A nanobody against a SapC family protein

The surface this nanobody covers on its target, a SapC family protein, spans the N-terminal segment, several β-strands with their adjoining loops, and neighboring helices. It offers an open strand edge, nonpolar side chains and a cluster of charges, mostly met by the binder's CDR3 loop.

Target sequence: MTKHMMLNNVYHKDTKVITHYGAQYGDAQASVLAFPSEFIELQKHYPIFFRRDGESDDYQCSVLLGLEKNENLFLDASYPSGWKADYVPAILNKGPFLIGFQQPNHSEEKNAVIHIDMNHPKVSESEGQPLFLSHGGNNPYLNHISSCLTVIDSGLEMQADMFKQFLMFNLIEPVNIEFELSNGEKRRLRGNYTIHEEKLAALSASELHTLNKYGYLQLAFAVVASMTNVRKLINLKNLQLSQ

Starting binder sequence: QVQLQESGGGLVAAGGSLRLSCAASGNVSRINAIGWYRQAPGKERELVASIDTGGSTDYADSVKGRFTISRDNAKNTVYLAMASLKPEDTAVYYCAADTATFKDEDFESVPFFFYWGQGTQVTVSS

The two are predicted to dock like this:
């Protein structure tokens, strides 16, 4: 059960947040939400897929972190952060923080303020990054958190138009991934969508210009480039199996 | 976006009862949980009670046995029944909801936005 509080330098003076990743903190997820604003970083490490809500027909971006339920192949306690890559998906990197909208009295505009879930497994009084310095000033760590939340927020603002254009140009197709592990087990990943490479290659000059005008062409290529990371995941899993 | 509207506050004598209501509108299908919070003068806003979409409830220790949170899904409304009220229960009571950006059976629902109502005053006279 969540317990959200507005971030406050008096109440949270002794509050710390664990910045290490691990299964004990809820980070053992095989897939997580992803956002167009981070595709360029994500494509270096993770397969980027689209998924569809069968009721709403909305598309959402995701990255694959493991090959079976509750598996995250990037969790590794031997790394200082506990994460086996130089970029962590923003949805995990934000930790216990979220954007809250306060409705001040007599105000026509809502104020966006960082909030914290005090029941989150990474919230502590003894371990992690303090949120405030001893004199009450902000720890620079909060600037990092604000950046993570901005990545998610800006990605959410752009993704509806991005998917509208991808659909307009018939660029989204279903994909099934089939592979065999080194122990002979055969696996199949279902329910994912990707960029249709042949249709991307066949776009007209005017279609390319439209996609490029808002930066969506770059994002389409980032999704295509990310697919080589499926082999990376299979190799990580096979390495685990040989130990 | 989610909008929350509280009602039912007022002045009541110690030992009395009140029932607060929180009507939710907008993208209500995205709500993970709705909670009641309170802020007494000079204190921070604190969670009083919460209820999730599965009907699980949680209560602050100071109100256990006296307050009951419930929901009416048909009306998108959450209630806080307050009994055996004490002067220390005097506060502005806020309804609040956390929301997810997307729900899928294969993804953990992760809240990203949190929305407050405007608040309703509860005053318990001694």
């Amino acid at each position: 059960m969540t317990k959200h509080m507005m971030l406050n330098n008096v109440y949270h003076k002794d509050t710390k947040v664990i910045t290490h990743y691990g299964a004990q903190y809820g980070d053992a997820q095989a897939s997580v939400l992803a956002f167009p604003s981070e595709f360029i970083e994500l494509q270096k490490h993770y397969p980027i897929f689209f998924r569809r809500d069968g009721e709403s027909d909305d598309y959402q971006c995701s990255v694959l972190l493991g090959l079976e339920k509750n598996e995250n192949l990037f969790l590794d306690a031997s790394y200082p952060s506990g994460w086996k890559a130089d970029y962590v998906p923003a949805i995990l990197n934000k930790g216990p923080f979220l954007i809250g909208f306060q409705q001040p009295n007599h105000s026509e505009e809502k104020n966006a303020v960082i909030h914290i879930d005090m029941n989150h497994p990474k919230v502590s009084e003894s371990e992690g990054q303090p949120l405030f310095l001893s004199h009450g000033g902000n720890n620079p760590y909060l600037n990092h958190i604000s950046s993570c939340l901005t990545v998610i927020d800006s990605g959410l603002e752009m993704q509806a138009d991005m998917f509208k254009q991808f659909l307009m140009f018939n660029l989204i197709e279903p994909v099934n991934i089939e592979f065999e592990l080194s122990n002979g087990e055969k696996r199949r990943l279902r329910g994912n969508y990707t960029i249709h490479e042949e249709k991307l290659a066949a776009l007209s000059a005017s279609e390319l210009h439209t996609l490029n005008k808002y930066g969506y062409l770059q994002l389409a290529f980032a999704v295509v480039a990310s697919m080589t990371n499926v082999r990376k995941l299979i190799n990580l899993k096979n390495l685990q199996l040989s130990q | 976006q989610v909008q929350l509207q509280e009602s039912g506050g007022g002045l009541v004598a110690a030992g009395g009862s009140l029932r607060l209501s929180c009507a939710a509108s907008g993208n209500v299908s995205r709500i993970n949980a709705i909670g009641w919070y309170r802020q007494a003068p000079g204190k921070e806003r604190e969670l009083v009670a919460s209820i999730d979409t599965g009907g699980s409830t949680d209560y602050a220790d100071s109100v256990k046995g006296r307050f009951t949170i419930s929901r009416d899904n048909a009306k998108n409304t959450v209630y806080l029944a307050m009994a055996s009220l004490k002067p220390e229960d005097t506060a502005v009571y806020y309804c609040a909801a956390d929301t997810a950006t997307f729900k899928d059976e294969d993804f953990e629902s992760v809240p990203f936005f949190f929305y407050w109502g405007q608040g309703t005053q509860v005053t318990v006279s001694s």

Residues are numbered sequentially along each chain, not by an antibody convention. All structures and outcomes here come from computation rather than measurement.

Trial 1. The D98S+F114E variant is predicted to bind far less tightly than the starting design, which is retained. Binder D98 hydrogen-bonds to target T2 and H4, while binder F114 rests against target H4, L98 and H115 and pairs its backbone with the strand edge at I99 and F101. The variant cannot be placed reliably. Burying a carboxylate may be costly, but so may shortening a hydrogen-bonding side chain.

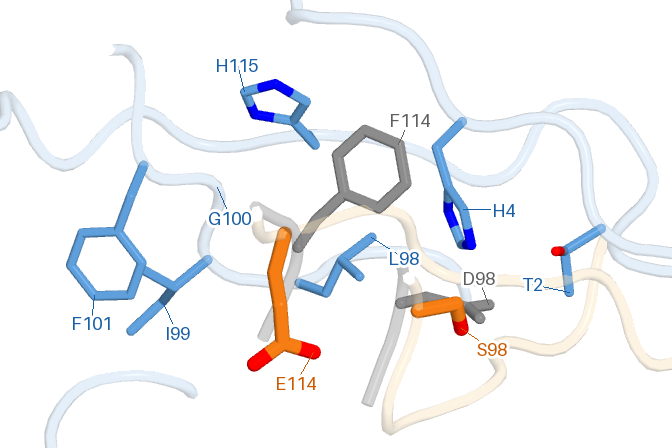
D98S+F114E near target T2, H4, L98 and H115, with old side chains gray, new ones orange and target residues blue. These views use one predicted model apiece and draw its polar contacts as dashes; some don't hold up in repeat predictions, and the text doesn't count them.

Trial 2. With F113Y, the binder's predicted hold on the target tightens. The ring lies against target I99, F101 and L156 both before and after, and the new hydroxyl hydrogen-bonds to target D153. Gaining a polar partner while preserving the packing probably explains the improvement, although binder Q1 loses its hydrogen bond to target K110. The edit is carried forward.

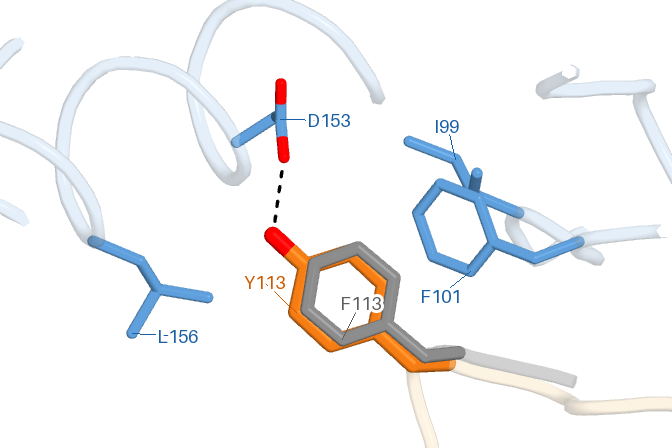
F113Y with target I99, F101, D153 and L156.

Trial 3. Against the target, F114Y+Y115H is computed to perform far worse than the best design so far and is dropped. Both residues keep their predecessors' contacts, including the packing of binder position 115 against target F101, so the local contacts do not explain the decline. Elsewhere, binder D98 loses its hydrogen bonds to target T2 and H4, suggesting a disturbed fit along the N-terminal segment.

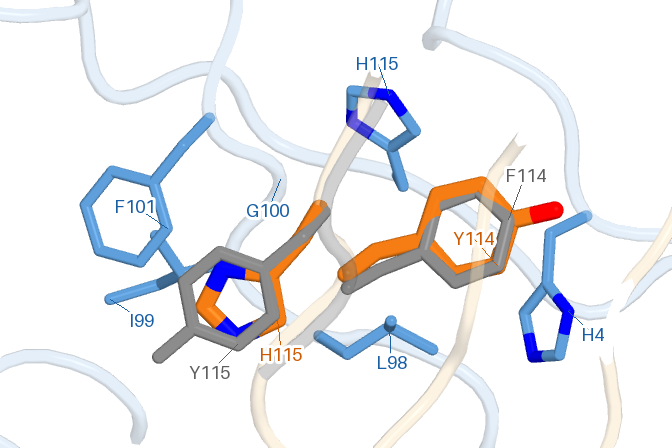
F114Y+Y115H with target H4, L98, F101 and H115.

Trial 4. The F112W+F114W variant seems, as modelled, to bind far less strongly and is set aside. Binder F112 nestles among target K94, I99, L149, I152, D153 and L156, with a backbone hydrogen bond to I99. Its replacement meets target H4 and L98 instead, binder W114 lacks the former contact with target L98, and the whole binder shifts. One or both indoles may be too bulky.

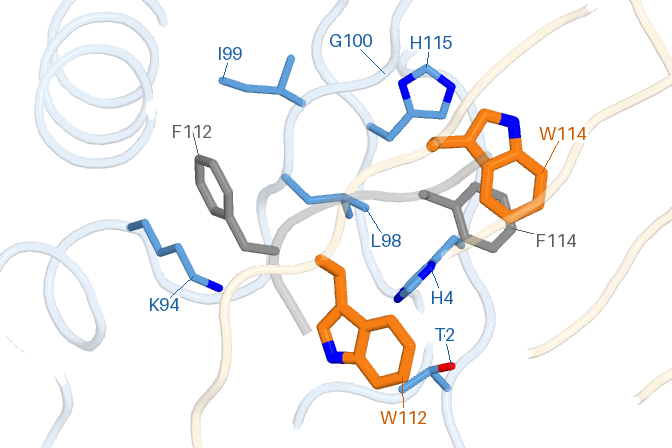
F112W+F114W with target H4, K94, L98, I99 and H115.

Trial 5. After D106A+F107D, the binder is expected to bind more loosely, and neither edit is kept. Binder D106 forms a salt bridge with target R51, and binder F107 covers target S31, V32, L33, R51 and S62. Neither replacement makes a lasting contact. The cost could come from the lost charge pair, the lost aromatic packing or both.

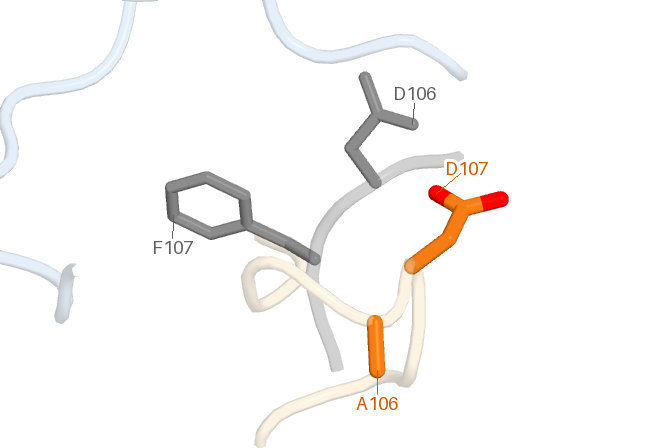
D106A+F107D, with no target residue near enough to be drawn.

Trial 6. Adding F102I+F114Y is predicted to make binding far weaker, so the pair is discarded. Binder F102 spreads across target L33, R51, R52, D53 and Q60, a span that isoleucine may not cover, while tyrosine brings a hydroxyl to the site beside target L98. The variant has no dependable placement, which leaves either explanation tentative.

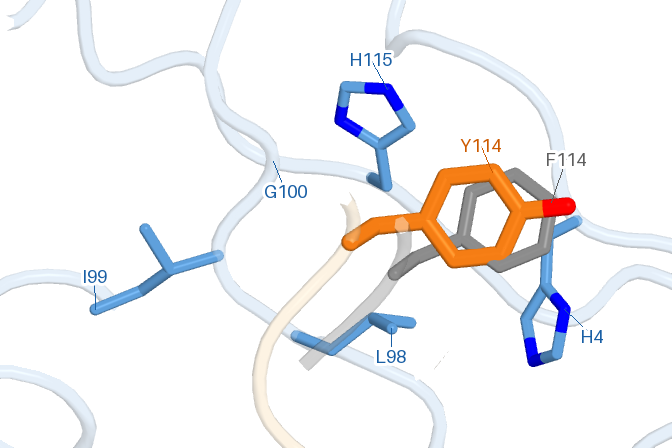
F114Y with target H4, L98, I99 and H115.

Trial 7. Taken together, G54D+T101L may well tighten binding, according to the prediction. Binder position 54, in CDR2, has no persistent target contact in either form. In CDR3, T101 reaches only target L156, whereas leucine also reaches target L33 and F35. This broader nonpolar contact is a plausible source of the gain, though the edits are not tested separately. Both are carried forward.

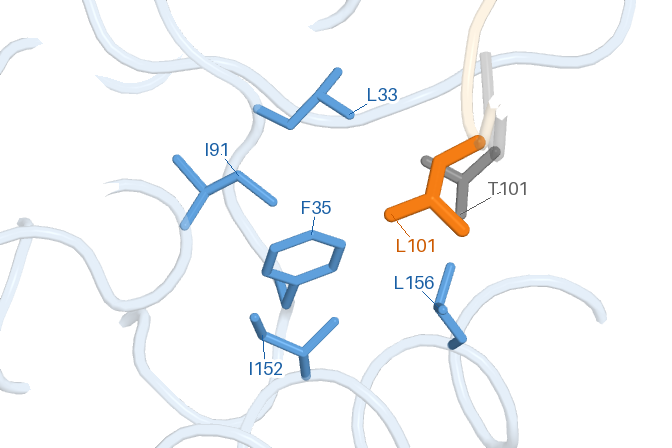
T101L with target L33, F35, I91, I152 and L156.

Trial 8. With R30F+Y113G, the computed hold on the target loosens greatly, and the edits are dropped. Both original residues engage target D153: binder R30, in CDR1, through a salt bridge, and binder Y113 through a hydrogen bond. Neither new side chain can make these bonds, and glycine also gives up the ring's packing. No reliable bound arrangement emerges to show which loss matters more.

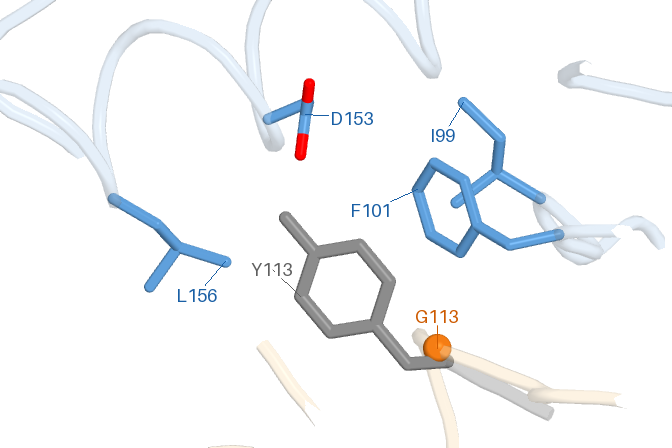
Y113G with target I99, F101, D153 and L156.

Trial 9. Against the target, V110S is predicted to perform on par with the best design so far and is not adopted. Binder V110 leans on target I91, whereas serine only grazes target I91 and K94. The valine's contact may be worth little, or new packing elsewhere, such as binder S109 against target L33, may compensate.

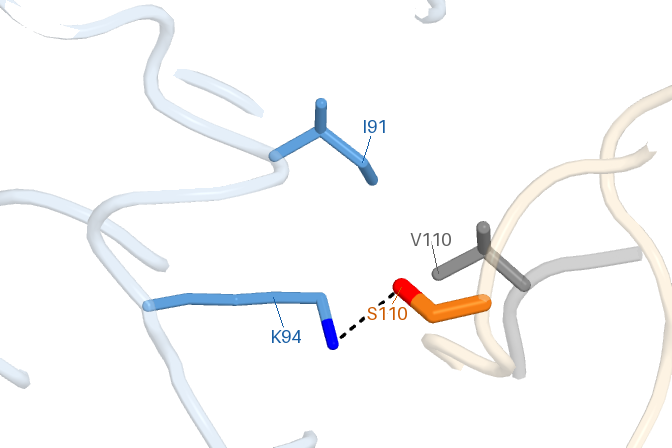
V110S with target I91 and K94.

Trial 10. The R30I+F102Y variant appears, in the prediction, to bind less strongly and is set aside. Binder I30 cannot keep the salt bridge to target D153 and finds no other steady partner. Binder Y102 still meets target L33 and Q60 but loses R51, R52 and D53. The missing charge, a poorly accommodated hydroxyl or both could be responsible.

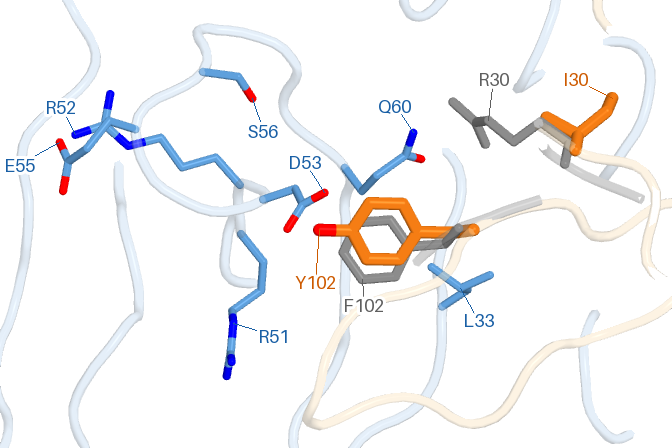
R30I+F102Y with target L33, R51, R52, D53 and Q60.

Trial 11. After F114Y, the binder is expected to bind far more loosely, so phenylalanine stays. Tyrosine preserves the backbone pairing and the contacts with target H4 and H115 but loses target L98, and binder D98 lets go of target T2. The site apparently tolerates the hydroxyl's polarity or extra length poorly. This edit alone could account for trials 3 and 6, leaving its companions there unjudged.

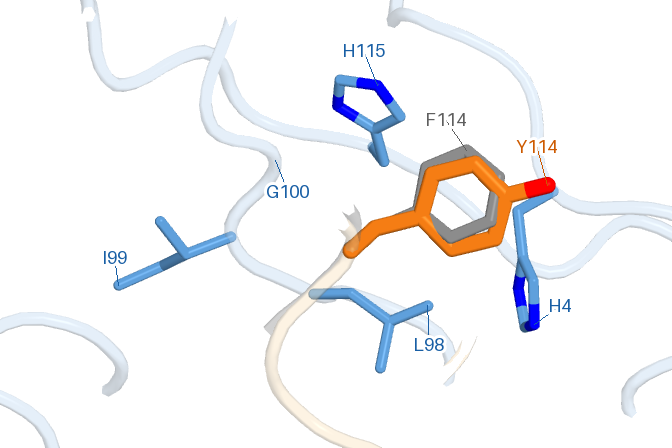
F114Y with target H4, L98, G100 and H115.

Trial 12. Adding T57I+D104Q leaves predicted binding about the same, and neither edit is kept. Binder position 57, in CDR2, only brushes target M1 in either form. Binder Q104 trades a salt bridge with target R51 for glancing contact with R51 and R52. That bridge may be dispensable because binder D106 also pairs with the same arginine.

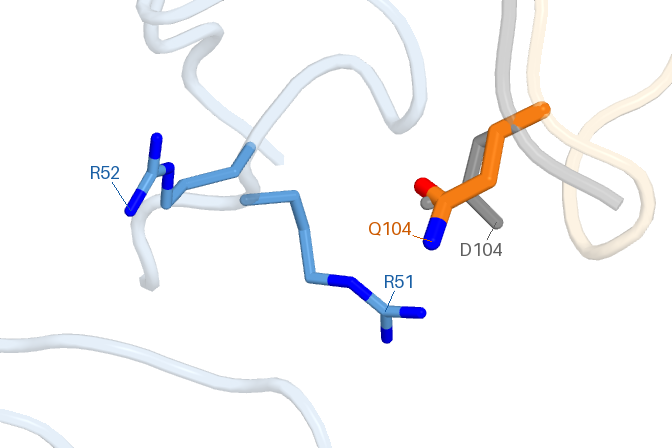
D104Q with target R51 and R52.

Trial 13. The F102L+Y113G variant is predicted to bind far less tightly and is discarded. Binder L102 makes a backbone hydrogen bond to target Q60 in place of the ring's broad packing, and binder G113 scarcely reaches target I99. Binder R30 also loses its salt bridge. As in trial 8, removing the tyrosine probably hurts, although that edit is not isolated.

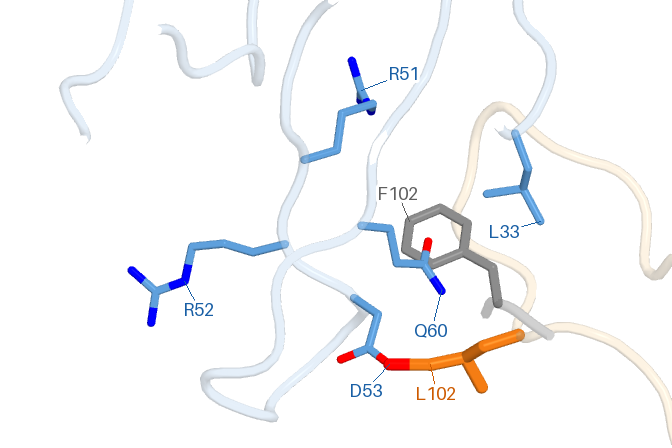
F102L with target L33, R51, R52, D53 and Q60.

Trial 14. With E108I+F114I, the modelled hold on the target tightens, and both edits are carried forward. Binder I108 meets target Q29 as glutamate does, and binder I114 retains the phenylalanine's packing partners and backbone bonds. Binder P111 gains contact with target L98. These small differences do not settle the cause. A compact, β-branched residue may suit strand pairing at 114, or removing the charge at 108 may help.

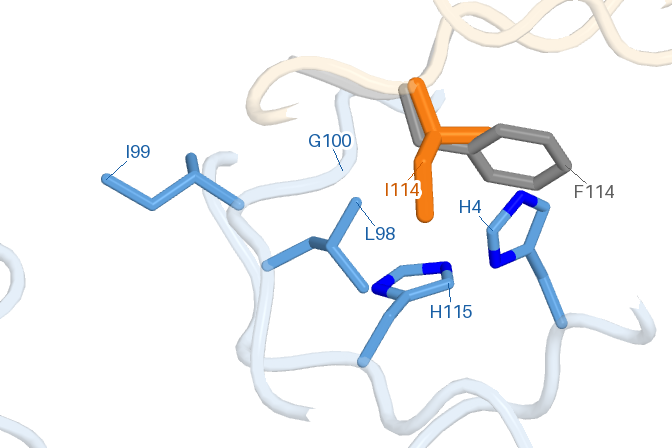
F114I with target H4, L98, I99 and H115.

Trial 15. Against the target, D104Y+P111L is computed to perform worse than the best design so far and is dropped. Binder Y104 forfeits the salt bridge to target R51. Binder P111 packs against target L98 and hydrogen-bonds through its backbone to target K94, while leucine only skims both. Since trial 12 tolerates losing that bridge, the proline's removal is the likelier cause, though tyrosine's bulk could contribute.

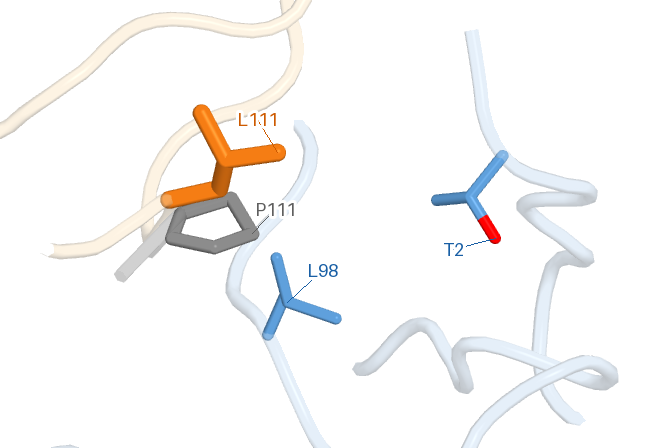
P111L with target T2 and L98.

Trial 16. The P111I+F112E variant seems, as modelled, to bind far less strongly and is not kept. Binder I111 still touches target L98 but loses the hydrogen bond to target K94. Binder E112 gives up the packing against the target's helices and the backbone bond to target I99. A carboxylate is probably ill suited to this largely nonpolar site, though both edits may matter.

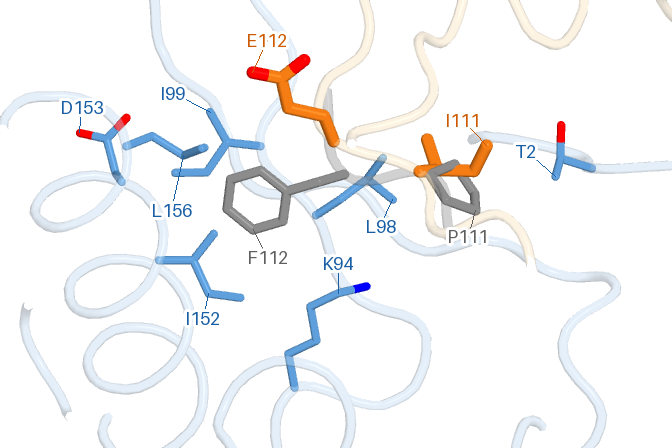
P111I+F112E with target K94, L98, I99, I152 and L156.

The best design overall comes from trial 14. It carries G54D+T101L+E108I+F113Y+F114I and is predicted to bind far better than the start, with a confidently modelled interface. One correction applies to trials 8 and 10: the salt-bridge partner of binder R30 is target D53, on a strand, and not the helical D153 that binder Y113 engages.

Final binder sequence: QVQLQESGGGLVAAGGSLRLSCAASGNVSRINAIGWYRQAPGKERELVASIDTDGSTDYADSVKGRFTISRDNAKNTVYLAMASLKPEDTAVYYCAADTALFKDEDFISVPFYIYWGQGTQVTVSS

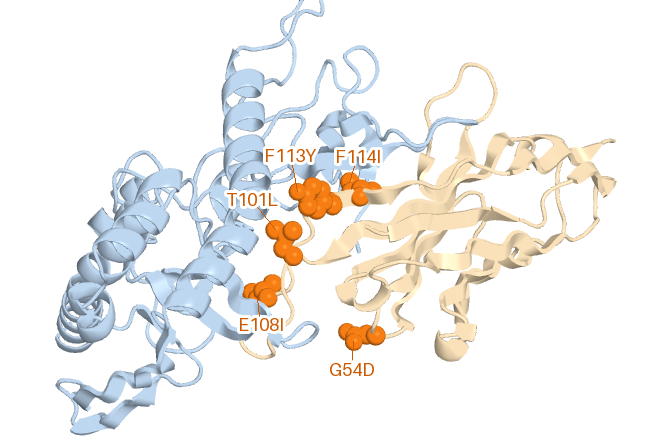
The final complex, with the target pale blue, the binder pale orange and side chains that differ from the start as orange spheres.

The predictions favor a binder whose residues 112 to 116 pair with the target's strand edge at I99 and F101. Along that stretch they favor phenylalanine at 112 against the helices, tyrosine at 113 to reach target D153, and a nonpolar side chain no larger than phenylalanine at 114. Nearby, the preferred binder has leucine at 101 and phenylalanines at 102 and 107 around target L33, with proline at 111. It also keeps the polar links from binder R30, D98 and D106 to target D53, H4 and R51, respectively. Binder positions 57, 104 and 110 appear more forgiving.

The clearest thing to avoid is tyrosine at binder position 114. Paired edits, which give less certain evidence, also argue against acidic residues at 107, 112 or 114, tryptophan at 112 or 114, glycine at 113, and replacing binder F102 or P111.